Mutating a nanobody against bacterial 8-oxo-dGTP diphosphatase

Target, bacterial 8-oxo-dGTP diphosphatase: MIDVAAGVIIHNGKILIARRKVPGFSDEMWEFPGGKIRTGETPEQCLVREIREELDMEVEVIGFIGESIYKYPNRTIRLLAYVVRWLDGEPRLKDHSAVSWVSPDALDKYEFAPADVPIVRLIVESTNILSPKKANN

Starting nanobody, numbered sequentially along the chain: QVQLVESGGGLVQAGGSLRLSCAASGSTISGYVAGWYRQAPGKQRELVAAISISGRTNYADSVKGRFTISRDNAKNTVYLQMNSLKPGDTAVYYCNLFINLKVTSDDYWGQGTQVTVSS

The two are predicted to dock like this:
Amino acid sequence: MIDVAAGVIIHNGKILIARRKVPGFSDEMWEFPGGKIRTGETPEQCLVREIREELDMEVEVIGFIGESIYKYPNRTIRLLAYVVRWLDGEPRLKDHSAVSWVSPDALDKYEFAPADVPIVRLIVESTNILSPKKANN
Amino acid sequence: QVQLVESGGGLVQAGGSLRLSCAASGSTISGYVAGWYRQAPGKQRELVAAISISGRTNYADSVKGRFTISRDNAKNTVYLQMNSLKPGDTAVYYCNLFINLKVTSDDYWGQGTQVTVSS
């Protein structure tokens, strides 16, 4: 089982979704940005690193949303999803063919990677999941 | 190990038809974008047809209306139906399974099958 972190990046009530380059297609398999968690790395550290590397964005992880376990060909993935705040930078297309800022209500209009689908469902079904309450810090 | 084995190639007269098959082992084909590529002698390998995970298809302009890609996930097989073949379709045809997601990046190729179209 491979642990993967996914960032639900929020800005002005919208969520950043991304699609990686796929030969022959330009509108397939949307996902939340992220990547494999390295040995000795926290999920939060992974997201800051991956989003900086892939999108040139500086972010802060705010809170945990949930997990998805999915069996892809030759591997089982545990996707750990977090709400992420955009701090600085502008999204750049380095490893991705497209990015889009989408309202939560419009997420069901996009075809997501299978591991991301349960996270999309959590977002659509939970009105407050992206608006974390003040924590007792 | 993932292996892709193409079959169904051969010699055919112009105007004829062939059906290529790509049998996968070591993994299911579900969850991959599947494609057929071809390479003629002295030329670069080019995309001929692709089928997405959701079943959408895309074709090179030179084969639109003549070739049809399909997949059978239950048989773990990808097909290319080639009709109205022309001498310019002569090439080695390769099967490809591709995925590129944050969770995985896989790019598998078959060994190829020769298609020769005589005038």
């Amino acid at each position: 089982m491979i642990d993967v972190a996914a960032g639900v990046i929020i800005h002005n009530g919208k969520i950043l979704i991304a699609r990686r380059k796929v030969p022959g297609f330009s509108d397939e398999m949307w996902e939340f940005p992220g990547g494999k968690i390295r040995t000795g790395e926290t999920p939060e550290q992974c997201l800051v690193r991956e989003i900086r590397e892939e999108l040139d964005m500086e972010v802060e992880v705010i809170g945990f949303i949930g997990e998805s376990i999915y069996k892809y060909p030759n591997r089982t993935i545990r996707l750990l999803a977090y709400v992420v705040r955009w701090l600085d930078g502008e999204p750049r297309l380095k490893d991705h063919s497209a990015v889009s800022w989408v309202s939560p209500d419009a997420l069901d209009k996009y075809e997501f990677a299978p591991a991301d689908v349960p996270i999309v469902r959590l977002i659509v079904e939970s009105t407050n999941i992206l608006s974390p309450k003040k924590a007792n810090n | 190990q993932v292996q892709l084995v193409e079959s169904g190639g051969g010699l055919v007269q112009a105007g004829g038809s062939l059906r290529l098959s790509c049998a996968a082992s070591g993994s299911t084909i579900s969850g991959y974008v599947a494609g057929w590529y071809r390479q003629a002698p002295g030329k670069q390998r080019e995309l001929v047809a692709a089928i997405s995970i959701s079943g959408r298809t895309n074709y090179a302009d030179s084969v639109k209306g003549r070739f049809t890609i399909s997949r059978d996930n239950a048989k773990n097989t990808v097909y290319l139906q080639m009709n109205s073949l022309k001498p310019g379709d002569t090439a080695v045809y390769y099967c490809n399974l591709f995925i590129n997601l944050k969770v995985t990046s896989d790019d598998y190729w078959g060994q190829g099958t020769q298609v020769t179209v005589s005038s």

All structures and binding effects here are computed predictions, not measurements.

1. Problem: Does L101F leave the binder's predicted affinity intact? Solution: No, predicted affinity drops. L101, in CDR3, nestles among the target's M29, Y72 and A113. With phenylalanine, the binder cannot be placed reliably, so the new contacts are unknown. A rigid ring may fit this hydrophobic spot less well than leucine. The starting design remains the running best.

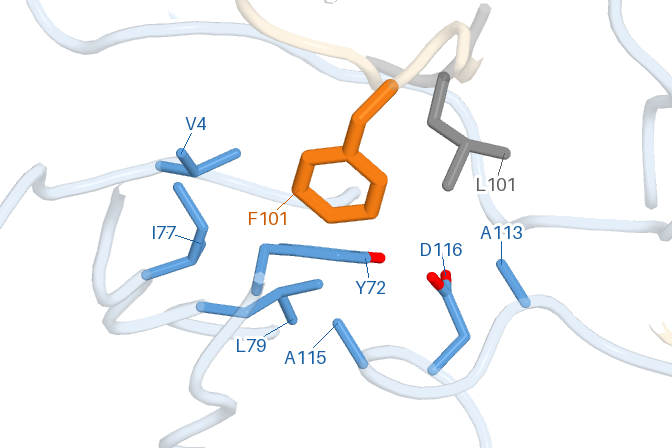
L101F near the target's Y72, I77 and A113, with the old side chain in gray, the new one in orange and target residues in blue. Here and below, any dashes link polar atoms that lie close in one sampled model; the text follows the consensus of the predictions, so the two can differ.

2. Problem: If the running best acquires R56H+Y108H, which way would predicted binding move? Solution: Downward, most likely. R56 in CDR2 forms a salt bridge with the target's D27, while Y108 in CDR3 only grazes the target's N74. The variant has no dependable pose. Shorter, mostly neutral histidine could forfeit the salt bridge, but the two mutations cannot be judged separately. Neither is kept.

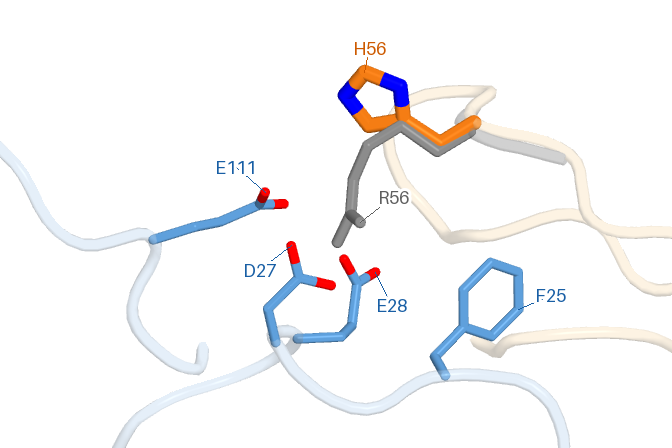
R56H, laid onto the earlier design's pose, beside the target's D27, E28 and E111.

3. Problem: Claim: the N100Q variant and the running best are predicted to bind about equally. True or false? Solution: False; the variant is predicted to bind worse. N100 in CDR3 rests against the target's R20 and hydrogen-bonds to the backbone of its K21. Glutamine offers the same amide one carbon farther out, yet the pose becomes uncertain, suggesting that length matters here. N100 stays.

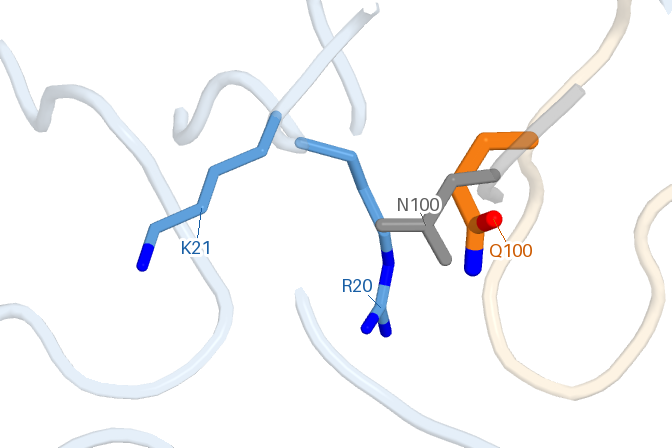
N100Q beside the target's R20 and K21.

4. Problem: With S54Y, is the binder predicted to become less sticky toward the target? Solution: No, it is predicted to become stickier. S54 in CDR2 hydrogen-bonds to the target's E111. Tyrosine instead lies against E111 and reaches the backbone of the target's F112 with a hydrogen bond, so its length and broad ring probably both help. Elsewhere, the binder's S27 gains a hydrogen bond to the target's N74, though its K102 leaves the target's L79. S54Y joins the running best.

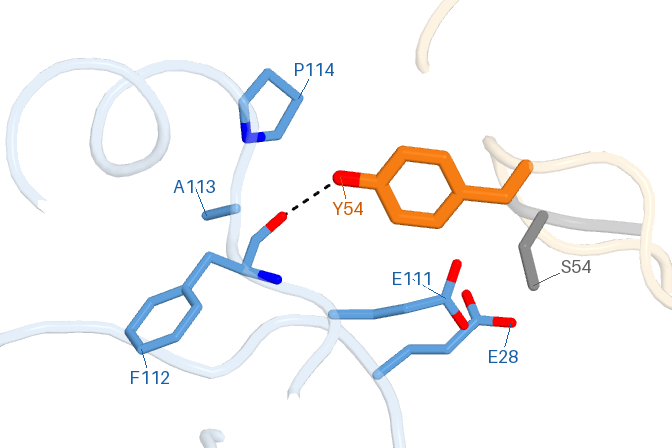
S54Y beside the target's E111, F112 and P114.

5. Problem: Does predicted affinity survive K102R? Solution: Yes, it is essentially intact. K102 in CDR3 forms salt bridges with the target's E31 and D116 and hydrogen-bonds to the backbone of its F32. Arginine preserves all of these, while trading contact with the target's V4 for L79. Either long, positive side chain seems to suit this acidic site. Without a clear gain, lysine stays.

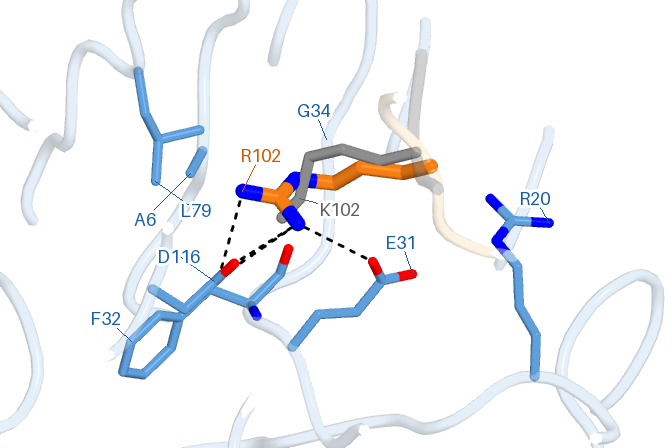
K102R among the target's E31, F32, L79 and D116.

6. Problem: Suppose the running best takes on Y54T. Where would predicted binding go? Solution: Most likely down. Threonine only brushes the target's E111 and loses tyrosine's hydrogen bond to the F112 backbone. The binder's nearby S52 and R56 also lose interactions with the target's E28. Like the original serine, threonine appears too short to span this gap. Y54 stays.

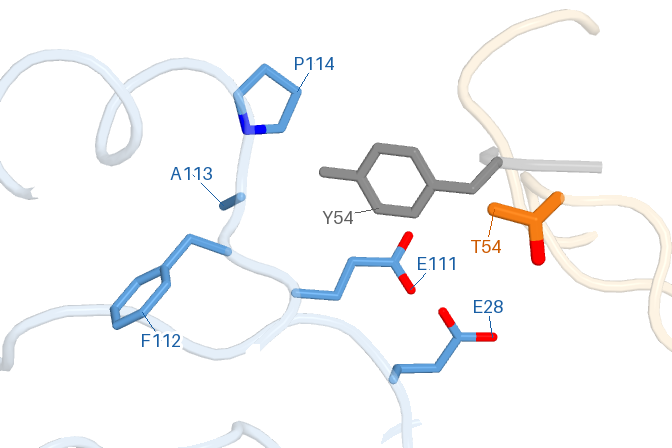
Y54T beside the target's E28, E111 and F112.

7. Problem: True or false: the R56T variant should bind about as well as the running best. Solution: False; its predicted binding is weaker. In the running best, R56 forms salt bridges with the target's D27, E28 and E111. Threonine manages only a hydrogen bond to E111. A short, neutral side chain is probably a poor partner for this cluster of negative charges, and the mutation is dropped.

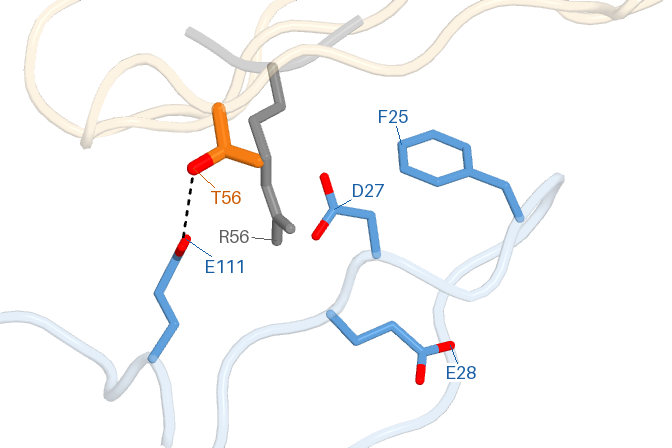
R56T facing the target's D27, E28 and E111.

8. Problem: Is the I53Y+N100Q variant expected to be less sticky than the running best? Solution: Yes, far less sticky in the prediction. I53 in CDR2 sits against the target's M29 and P114, and N100 holds the backbone of the target's K21. No trustworthy pose emerges for the variant. Tyrosine may crowd the hydrophobic patch, but N100Q is already unfavorable alone in round 3, so the share due to I53Y is unclear. Both are discarded.

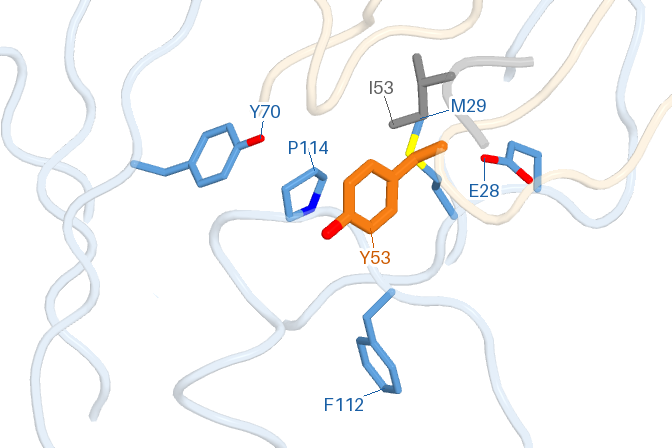
I53Y near the target's M29, F112 and P114.

9. Problem: Does T104I leave predicted affinity unchanged? Solution: No, predicted affinity actually increases. T104 in CDR3 touches and hydrogen-bonds to the target's R75. Isoleucine gives up that bond but lies against both R75 and the target's Y72. Covering an aromatic ring and the hydrocarbon stem of an arginine seems to be worth more than the polar interaction. The running best now carries S54Y+T104I.

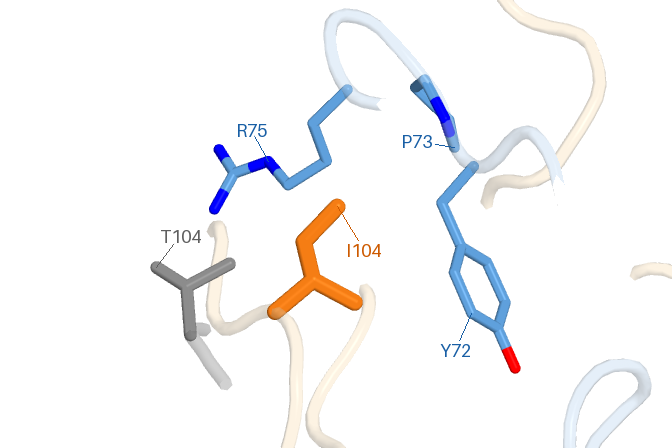
T104I beside the target's Y72, P73 and R75.

10. Problem: Were the running best to acquire S52F+N100W, how would predicted binding shift? Solution: Sharply downward, most likely. S52 in CDR2 touches the target's F25 and hydrogen-bonds to its E28, while N100 lies against its R20. With two large rings replacing small polar side chains, the model finds no convincing placement. Crowding is plausible at either position, and phenylalanine cannot supply serine's hydrogen bond. Neither mutation is kept.

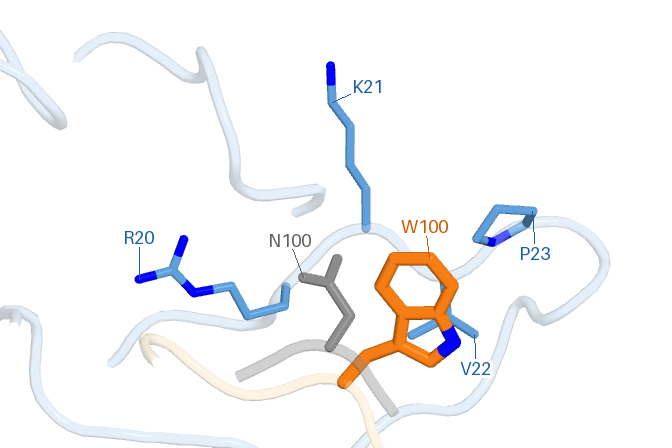
N100W near the target's R20, K21, V22 and P23.

11. Problem: Claim: Y54W+N100R makes little difference to predicted binding. True or false? Solution: False; the variant is predicted to bind far worse. Tryptophan keeps the hydrogen bond to the target's F112 backbone and exchanges contact with E28 for P114. Arginine touches the target's R20, as asparagine does. The binder's S52 loses its hold on the target's F25 and E28. These shifts do not clearly explain so large a drop; repulsion between the two arginines is possible, but neither mutation is isolated. The running best is unchanged.

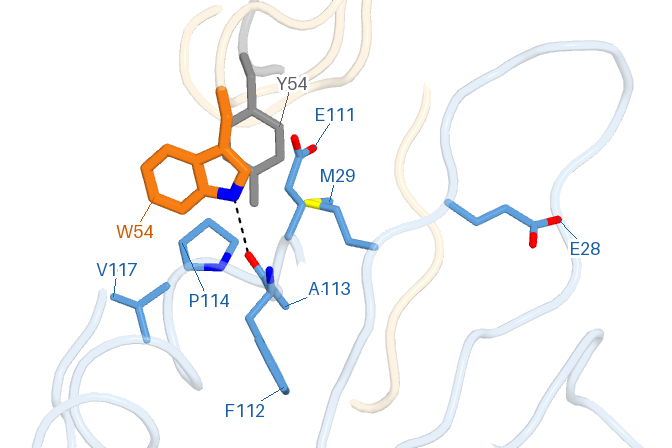
Y54W among the target's M29, E111, F112 and P114.

12. Problem: Does K102A make the binder less sticky in the model? Solution: Yes, the modelled binder is less sticky. Alanine retains the main-chain hydrogen bond to the target's E31, but loses the salt bridges to E31 and D116, the bond to the F32 backbone and the contacts with V4 and G34. Since arginine is tolerated here, reach and positive charge look like the important features. K102 stays.

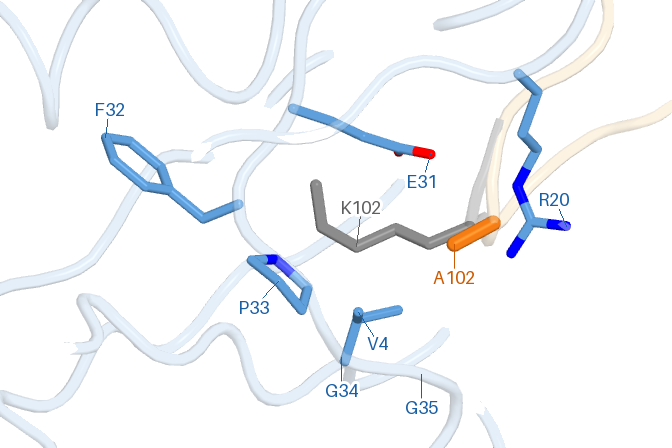
K102A near the target's V4, E31, F32 and G34.

13. Problem: Is predicted affinity preserved with R56S+L101D? Solution: No, it falls. Serine replaces arginine's salt bridges to the target's E28 and E111 with a hydrogen bond to E28. Aspartate hydrogen-bonds to the target's Y72 but gives up leucine's snug fit against M29, Y72 and A113. Losing a positive charge near acids and putting a negative one in a hydrophobic spot could each be costly. The pair is not carried forward.

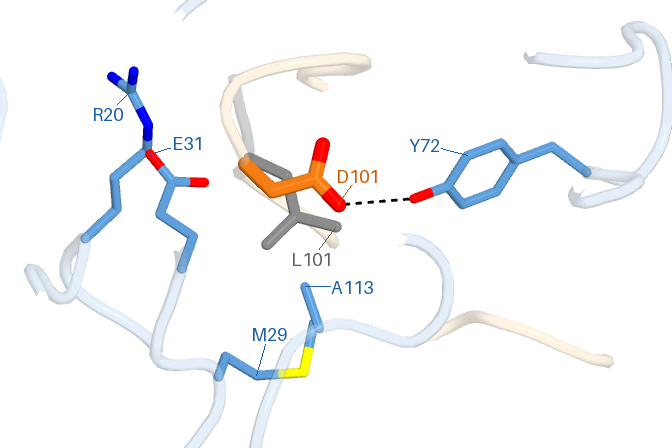
L101D among the target's M29, E31, Y72 and A113.

14. Problem: If R56K+I99L enters the running best, which direction would predicted binding take? Solution: Upward, most likely. Lysine maintains the salt bridges to the target's E28 and E111. In CDR3, I99 sits against the target's M29 and Y72, whereas leucine only skims them and P73. Nearby, the binder's F98 regains the target's V22, N100 recovers its bond to the K21 backbone, and V103 gains G35 while losing Y72. The loop may settle more comfortably, but neither mutation can be credited alone. Both join the running best.

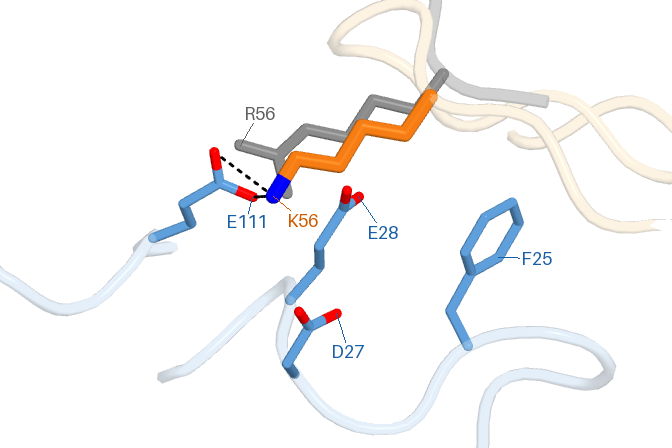
R56K facing the target's D27, E28 and E111.

15. Problem: True or false: the S27H variant and the running best have about the same predicted affinity. Solution: False; the variant's is much lower. S27 in CDR1 hydrogen-bonds to the target's N74, while histidine loses that bond and leans on the target's P73. In CDR3, the binder's L101 lets go of the target's Y72, and V103 leaves G35 and K36, although K102 gains A6 and F32. The larger ring may nudge the whole binder out of position. S27 stays.

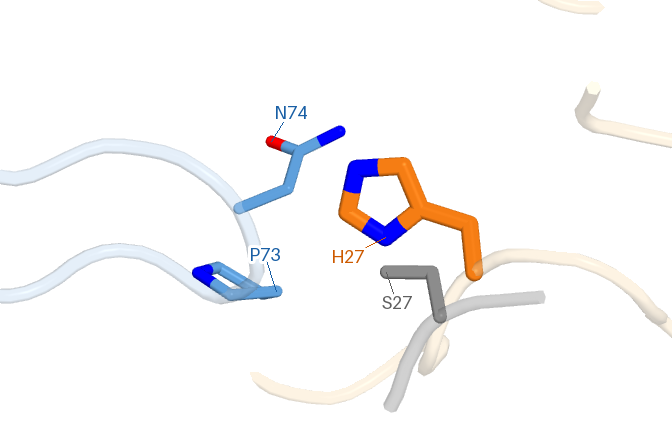
S27H beside the target's P73 and N74.

16. Problem: With S105R, should the binder become less sticky toward the target? Solution: No, it is predicted to be about equally sticky. Neither serine nor arginine at this CDR3 position makes a lasting contact with the target, so the added charge apparently has no partner. The binder's neighboring I104 picks up the target's I77, without a clear benefit. S105 stays.

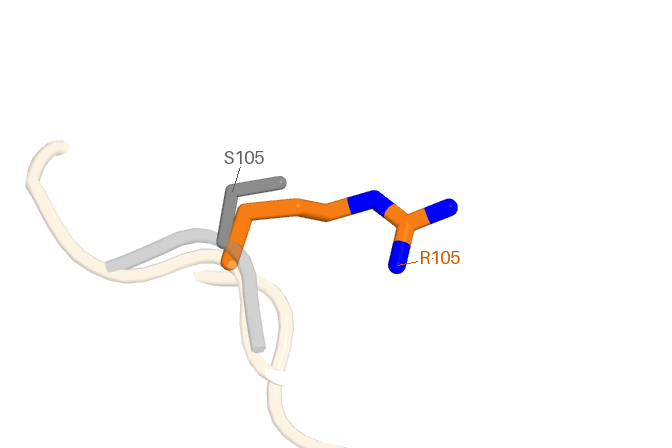
S105R, with no target residue close enough to be drawn.

The overall best is the design from round 14, carrying S54Y+R56K+I99L+T104I. It has a confidently modelled interface and is predicted to bind far better than the starting nanobody.

Final sequence: QVQLVESGGGLVQAGGSLRLSCAASGSTISGYVAGWYRQAPGKQRELVAAISIYGKTNYADSVKGRFTISRDNAKNTVYLQMNSLKPGDTAVYYCNLFLNLKVISDDYWGQGTQVTVSS

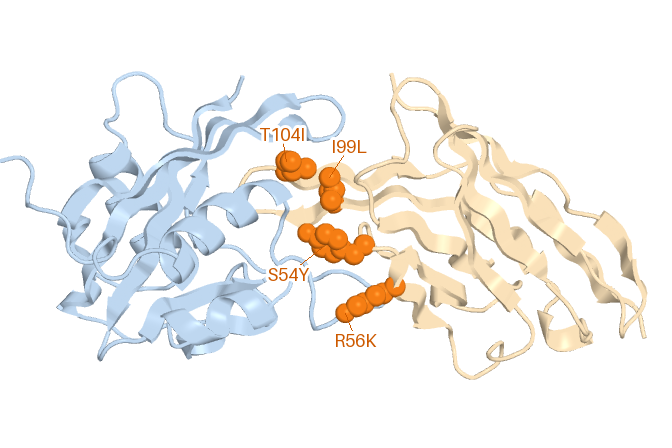
The whole final complex, with the target in pale blue, the binder in pale orange and the side chains that differ from the start as orange spheres.

The predictions favor a binder with long, positive side chains at two acidic sites: lysine or arginine at 102 for the target's E31 and D116, and at 56 for its E28 and E111. They favor aliphatic side chains alongside these, with L101 against the target's M29, Y72 and A113, and I104 against its Y72 and R75. At 54 they prefer tyrosine, which reaches the target's F112 backbone, to serine or threonine. The binder's V33, A50, N58 and F98 also cover the target's loop from V22 to F25, and its D106 pairs with the target's R75, though these positions are untested.

The predictions also favor keeping the small polar S27 and N100, which hydrogen-bond to the target's N74 and K21 backbone. The changes to avoid are removing the charge at 56 or 102, enlarging 27 or 100, and putting phenylalanine at 101. Rings at 52 or 53 and an acid at 101 are suspect too, although each appears only alongside another mutation.